# Antibody mutations against a DUF1491 family protein

The target is a DUF1491 family protein from Phreatobacter.

Target sequence: MRVTSGFWVSAFIRRVGLEGGFATLRRRGAEEAGAIAVTVSRASDRLVALFLQAPQSVFGEDRPEDRLFVAAWPEIFVEEEKVRDKLDREIRFDPDLWIVDVDDRDGRSFLDIART

Starting Fv, with heavy (H:) and light (L:) chains each numbered sequentially: VH: QVQLVQSGAEVKKPGSSVKVSCKASGGTISNFAVSWVRQAPGQGLEWMGWIVAITRAANYAQKFQGRVIITADESSNTAYMELNSLKSEDTAVYYCAKEQDIFPKNRESYNILGLDIWGQGTMVTVSS VL: DIVLTQTPLSLPVSLGDQASISCRSSQSLVTKSGNTHLHWYLQKPGQSPKLLIYKVSNRFSGVPDRFSGSGSGTDFTLKISRVEAEDLGVYFCSQETELEGFTFGAGTKLELK

A model of the two together, with the target as the first chain:
Amino acid sequence: MRVTSGFWVSAFIRRVGLEGGFATLRRRGAEEAGAIAVTVSRASDRLVALFLQAPQSVFGEDRPEDRLFVAAWPEIFVEEEKVRDKLDREIRFDPDLWIVDVDDRDGRSFLDIART
Amino acid sequence: QVQLVQSGAEVKKPGSSVKVSCKASGGTISNFAVSWVRQAPGQGLEWMGWIVAITRAANYAQKFQGRVIITADESSNTAYMELNSLKSEDTAVYYCAKEQDIFPKNRESYNILGLDIWGQGTMVTVSS
Amino acid sequence: DIVLTQTPLSLPVSLGDQASISCRSSQSLVTKSGNTHLHWYLQKPGQSPKLLIYKVSNRFSGVPDRFSGSGSGTDFTLKISRVEAEDLGVYFCSQETELEGFTFGAGTKLELK
């Protein structure tokens, strides 16, 4: 079962709220199949994580509604400006990109993270 | 505080449609999800669907899939529920209700869940 | 599909009595993160429902401390330590999930004997 990116983002925003975090839409992308980027802010510092959607080929025959994400950097949480610059480049490359901002006290992403 | 004010009562014939509005004040509709819940006379509460206004994506209870359309208009700060192909059993009070803020002002709001603010209700009567 | 079963459906009381209302879920309501999204609402005659208790045991703003919620997994209870006239009405338990929205119990009418 495949869901649109718009529906996935809406369900994700609700799920983050149900689990005690905050999520909102920074940028609306292509409804059907736009890629999804997620940022995560936390209470302990001013650093931000960026997660990018893993390519479909990484999943194999996993659950159809699951989407996997990969941290943009090995250290995961980096300076906000670095995240902003990366997202600016991603938008230029892919104008269909969705961007969701997550704020969670403990820095949780609420995402399924692919191992790389 | 957020208030939700709904449109007035309606009397409809079977087979027609109704569109109920839910205007938010004291807050921005893009900052929360809106659910629609109905209650037939003397009956319990029945969830119809929700919308996340900022994404404009709605989800519907299976019972109403194909008959209900839930939308939001950020410019007027208003959510709408349209129910098509009305039958007499659709006679009910229709409520909009808000879920917690997506980005609340402080971290205390993280733990407030459920439908915390409800509209006053809109009576829809379906009769020939 | 998750079904919430409330008992009793009608609860006659005298003012000052303790009241107890049960809500049982057909499935565990505990999420992967350990949260339980079981809520209680009160609907007074002619009014919209109002949130009383969220996440099993948390009183919403302005709710008197004579109301308490408890339970885990599939079995939940709302208690009123000393019923007052303003507490009369219909009580609903509900649950929510990210995809399916809300499910409500059939309600328990708290009424005078």

All structures and binding outcomes here are computed predictions, with no experiments behind them.

## Step 1: H:R56→E/H:F103→L

H:R56 in CDR-H2 lies near the like-charged target R28, and H:F103 in CDR-H3 rests against target T24. Does changing both strengthen predicted binding over the starting design?

No, predicted binding weakens, and the starting design stays. The variant cannot be placed reliably on the target, so contacts offer no explanation.

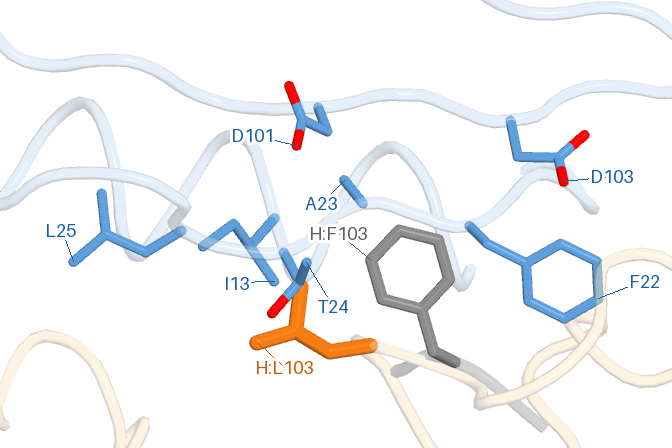
H:F103→L is overlaid on the earlier pose, old side chain gray and new orange, with target residues including F22, T24 and L25 in blue. Here and below, any dashes link polar atoms that lie close in one sampled model; some don't hold up in repeat predictions, and the text doesn't count them.

## Step 2: H:F103→A/L:E98→D

H:F103 touches target T24, while L:E98 in CDR-L3 forms a salt bridge with target R15. Might shortening both be expected to weaken binding?

No, modelled binding is similar, and neither mutation is kept. H:A103 meets target F22, and L:D98 retains the salt bridge while touching target R14, which may explain the tolerance.

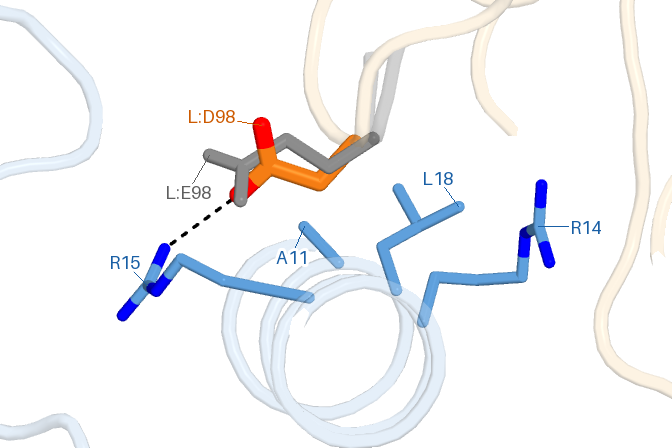
L:E98→D is shown with target A11, R14, R15 and L18.

## Step 3: H:R56→H/H:I102→K

H:R56 neighbors target R28, and H:I102 in CDR-H3 lies against target I13. Is this pair predicted to favor binding?

No, it is predicted to be unfavorable and is dropped. No dependable pose emerges. Placing lysine near a hydrophobic residue could be costly, but either mutation may be responsible.

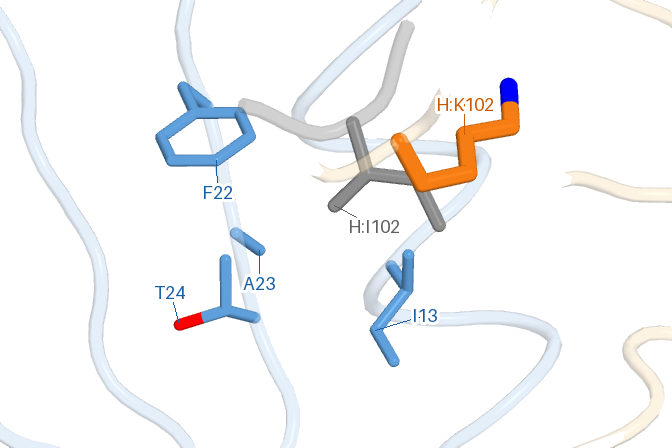
H:I102→K is shown with target I13, F22, A23 and T24.

## Step 4: L:N35→L

L:N35 in CDR-L1 only grazes target L18 and E19. Does leucine leave the target more firmly bound in the prediction?

Yes, firmer binding is predicted, and this becomes the best design so far. L:L35 settles against target E19, probably using its nonpolar surface to cover the glutamate's carbon chain.

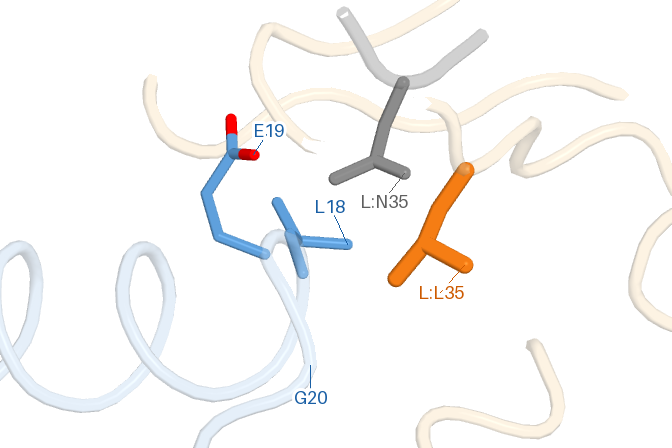
L:N35→L appears beside target L18, E19 and G20.

## Step 5: L:S33→R/L:H37→L

In CDR-L1, L:S33 hydrogen-bonds to target E19 and R108, while L:H37 touches target L18 and bonds to its backbone. Do these mutations bring stronger predicted binding?

No, it weakens, and both are discarded. L:R33 forms a salt bridge with target E19 but approaches the positive target R15. L:L37 still touches target L18 without the hydrogen bond, and L:T31 loses its bond to target E19. These polar losses may outweigh the new bridge.

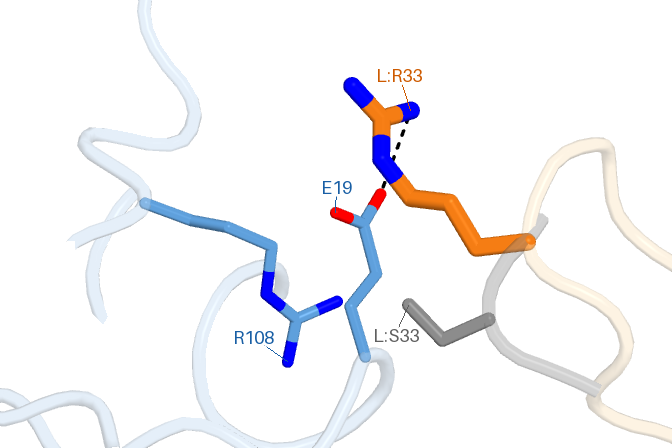
L:S33→R is shown with target E19 and R108.

## Step 6: H:V52→F/H:F103→Y

H:V52 in CDR-H2 touches target S10, and H:F103 now lies against target T24 and L25. Might the larger side chains be expected to bind more poorly?

No, better binding is expected, and both carry forward. H:F52 still meets target S10, H:Y103 meets target T24, and H:I112 gains contact with target G17. Fuller packing may help, though neither mutation can be credited alone.

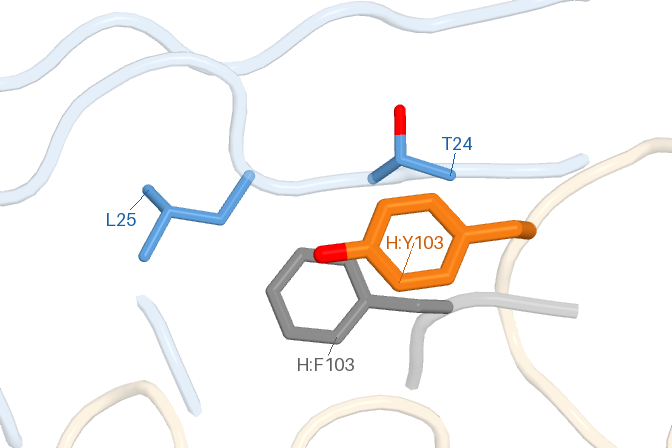
H:F103→Y appears beside target T24 and L25.

## Step 7: H:N31→T/H:T55→S

H:N31 in CDR-H1 has no lasting target contact. H:T55 in CDR-H2 hydrogen-bonds to target S10 and touches target W98. Does the prediction favor these substitutions?

No, it is unfavorable, and both are left behind. H:T31 remains unengaged. H:S55 keeps the hydrogen bond and adds one to the backbone of target G6, but leaves target W98, suggesting that threonine's methyl group provides useful packing.

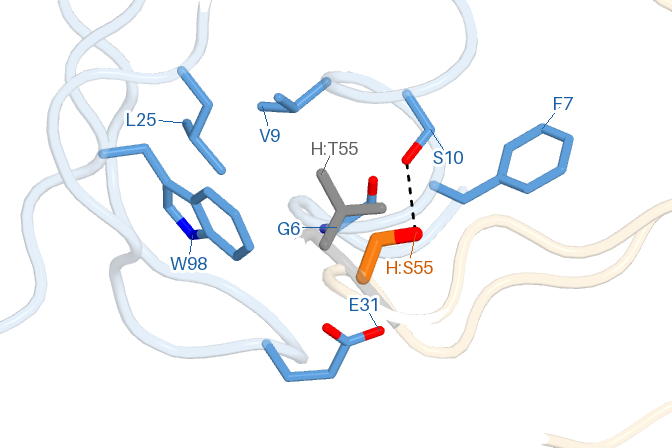
H:T55→S is shown with target residues including G6, S10 and W98.

## Step 8: H:A33→G/L:K32→P/L:S33→G/L:H37→N

H:A33 in CDR-H1 makes no stable contact, and L:K32 in CDR-L1 just brushes target E19. L:S33 bonds to target E19 and R108, and L:H37 to the backbone of target L18. Is this variant predicted to hold the target more firmly?

Yes, and all four mutations join the best design so far. H:G33 and L:P32 contact little or nothing, L:G33 keeps a backbone bond to target E19, and L:N37 preserves histidine's bond. H:L113 gains contact with target L18. Proline and glycine may improve loop shape, but the individual effects cannot be separated.

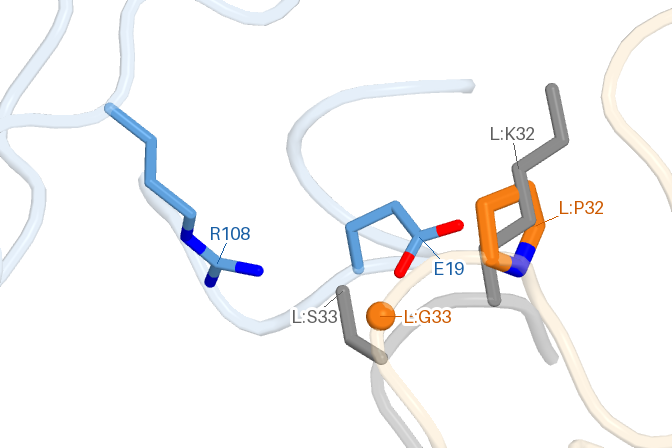
L:K32→P/L:S33→G is shown with target E19 and R108.

## Step 9: H:Y110→R/L:P32→L

H:Y110 in CDR-H3 rests on target F22, while L:P32 scarcely reaches target E19. Does replacing them strengthen modelled binding?

No, it roughly matches the best design so far, which stays. H:R110 finds no steady partner, while the backbone of L:L32 bonds to target E19. The loss and gain may cancel, or both may be minor.

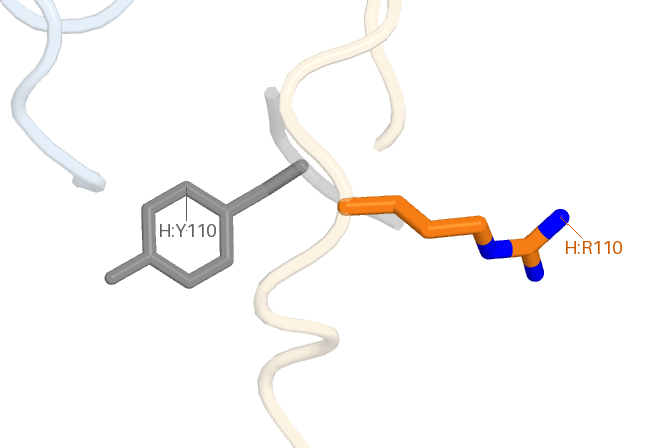
H:Y110→R is shown with the old binder overlaid on the new pose and no target residue near enough to draw.

## Step 10: L:G33→R/L:E96→V

The backbone of L:G33 bonds to target E19. L:E96 in CDR-L3 forms a salt bridge with target R14 and touches target L18. Would this variant be expected to bind more poorly?

No, similar binding is expected, and it is not adopted. L:R33 keeps the backbone bond and forms salt bridges with target D104 and D106, but sits against the positive target R108. L:V96 retains only the target L18 contact. Repulsion and the lost bridge may offset the gains.

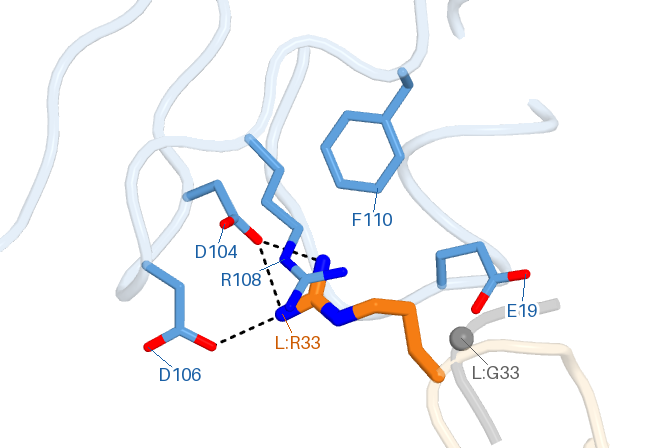
L:G33→R appears with target E19, D104, D106, R108 and F110.

## Step 11: H:D116→Q/L:E98→Y

H:D116 in CDR-H3 has no persistent target contact, while L:E98 pairs with the charge of target R15. Is removing both acids predicted to favor binding?

Yes, the prediction is favorable, and both mutations are kept. L:Y98 spreads across target A11, R14 and R15. Its broad ring may compensate for the salt bridges lost here and at L:E96, although H:Q116 could also contribute.

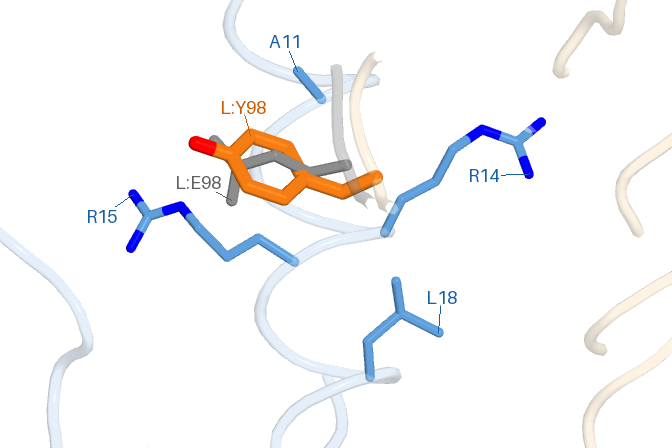
L:E98→Y is shown with target A11, R14, R15 and L18.

## Step 12: H:I54→F/H:Y103→L

H:I54 in CDR-H2 touches target L25, and H:Y103 now hydrogen-bonds to that residue's backbone. Does this pair leave the target more firmly bound in the model?

No, far less firmly, so it is dropped. H:F54 reaches target L25 and R28, while H:L103 touches target L25 without a hydrogen bond. Nearby, H:F52 loses target I13 and H:R56 stops packing against target R28. The missing hydroxyl, a shifted CDR-H2 or both may be to blame.

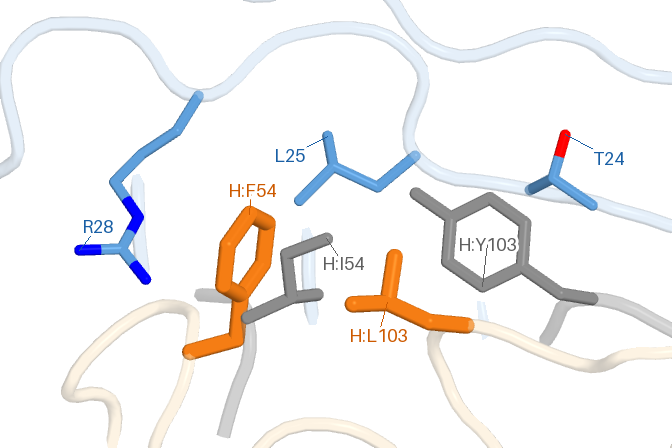
H:I54→F/H:Y103→L appears with target T24, L25 and R28.

## Step 13: H:A57→M/L:T31→K

H:A57 in CDR-H2 sits against target G6, and L:T31 in CDR-L1 hydrogen-bonds to target E19. Do longer side chains bring stronger predicted binding?

No, it weakens greatly, and neither is retained. H:M57 touches target G6 and F7, but L:K31 has no stable contact, and H:I102 loses its backbone bond to target T24. Lost hydrogen bonds and crowding by methionine are plausible causes.

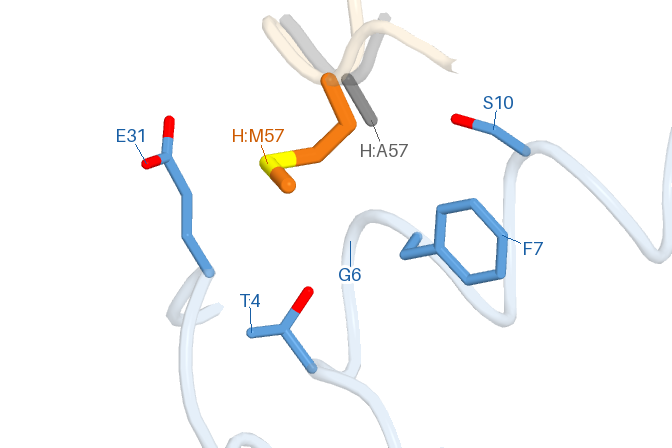
H:A57→M is shown with target residues including G6, F7 and S10.

## Step 14: H:L113→F

H:L113 in CDR-H3 leans on target L18. Might an aromatic ring be expected to weaken binding?

No, predicted binding is similar, so leucine stays. H:F113 touches target G17 as well as L18, suggesting that either hydrophobic side chain serves.

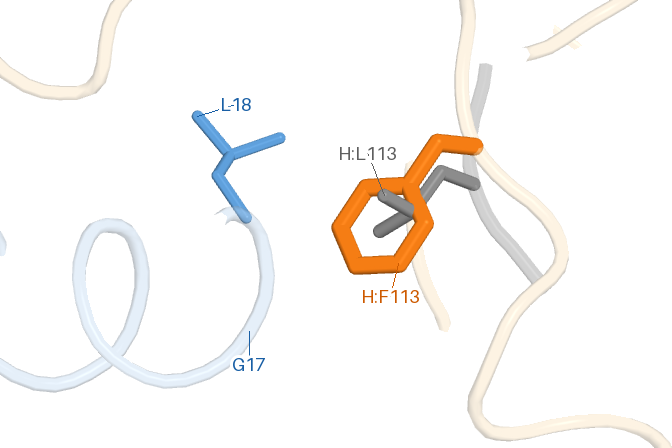
H:L113→F appears beside target G17 and L18.

## The final design and what the target wants

The overall best is the step 11 design, combining the mutations of steps 4, 6, 8 and 11. Its interface is confidently modelled, and it is predicted to bind far better than the start.

Final sequence: VH: QVQLVQSGAEVKKPGSSVKVSCKASGGTISNFGVSWVRQAPGQGLEWMGWIFAITRAANYAQKFQGRVIITADESSNTAYMELNSLKSEDTAVYYCAKEQDIYPKNRESYNILGLQIWGQGTMVTVSS VL: DIVLTQTPLSLPVSLGDQASISCRSSQSLVTPGGLTNLHWYLQKPGQSPKLLIYKVSNRFSGVPDRFSGSGSGTDFTLKISRVEAEDLGVYFCSQETYLEGFTFGAGTKLELK

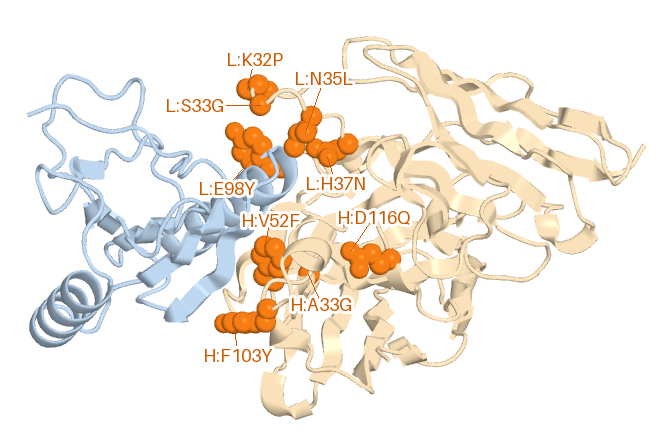
The final complex shows the target in pale blue and the binder in pale orange, with changed side chains as orange spheres.

The predictions favor broad packing on the target's helical surface: aromatics at H:W50, H:F52 and L:Y98 around target R14, and leucines at H:L113 and L:L35 against target L18 and E19. The acidic H:E99 pairs with target R14, though it and H:W50 are never varied.

They also favor well-placed hydrogen bonds: H:T55 to target S10, L:T31 to target E19, a polar side chain such as L:N37 to the backbone of target L18, and H:Y103 to the strand backbone at target L25.

Variants fare worse when they replace H:R56, enlarge H:I54 or H:A57, trim H:T55, put lysine at H:102 or L:31, or put leucine at H:103 or L:37, although each warning comes from paired mutations. Extra salt bridges bring no evident predicted gain, so the favored binder fits closely while preserving its hydrogen bonds.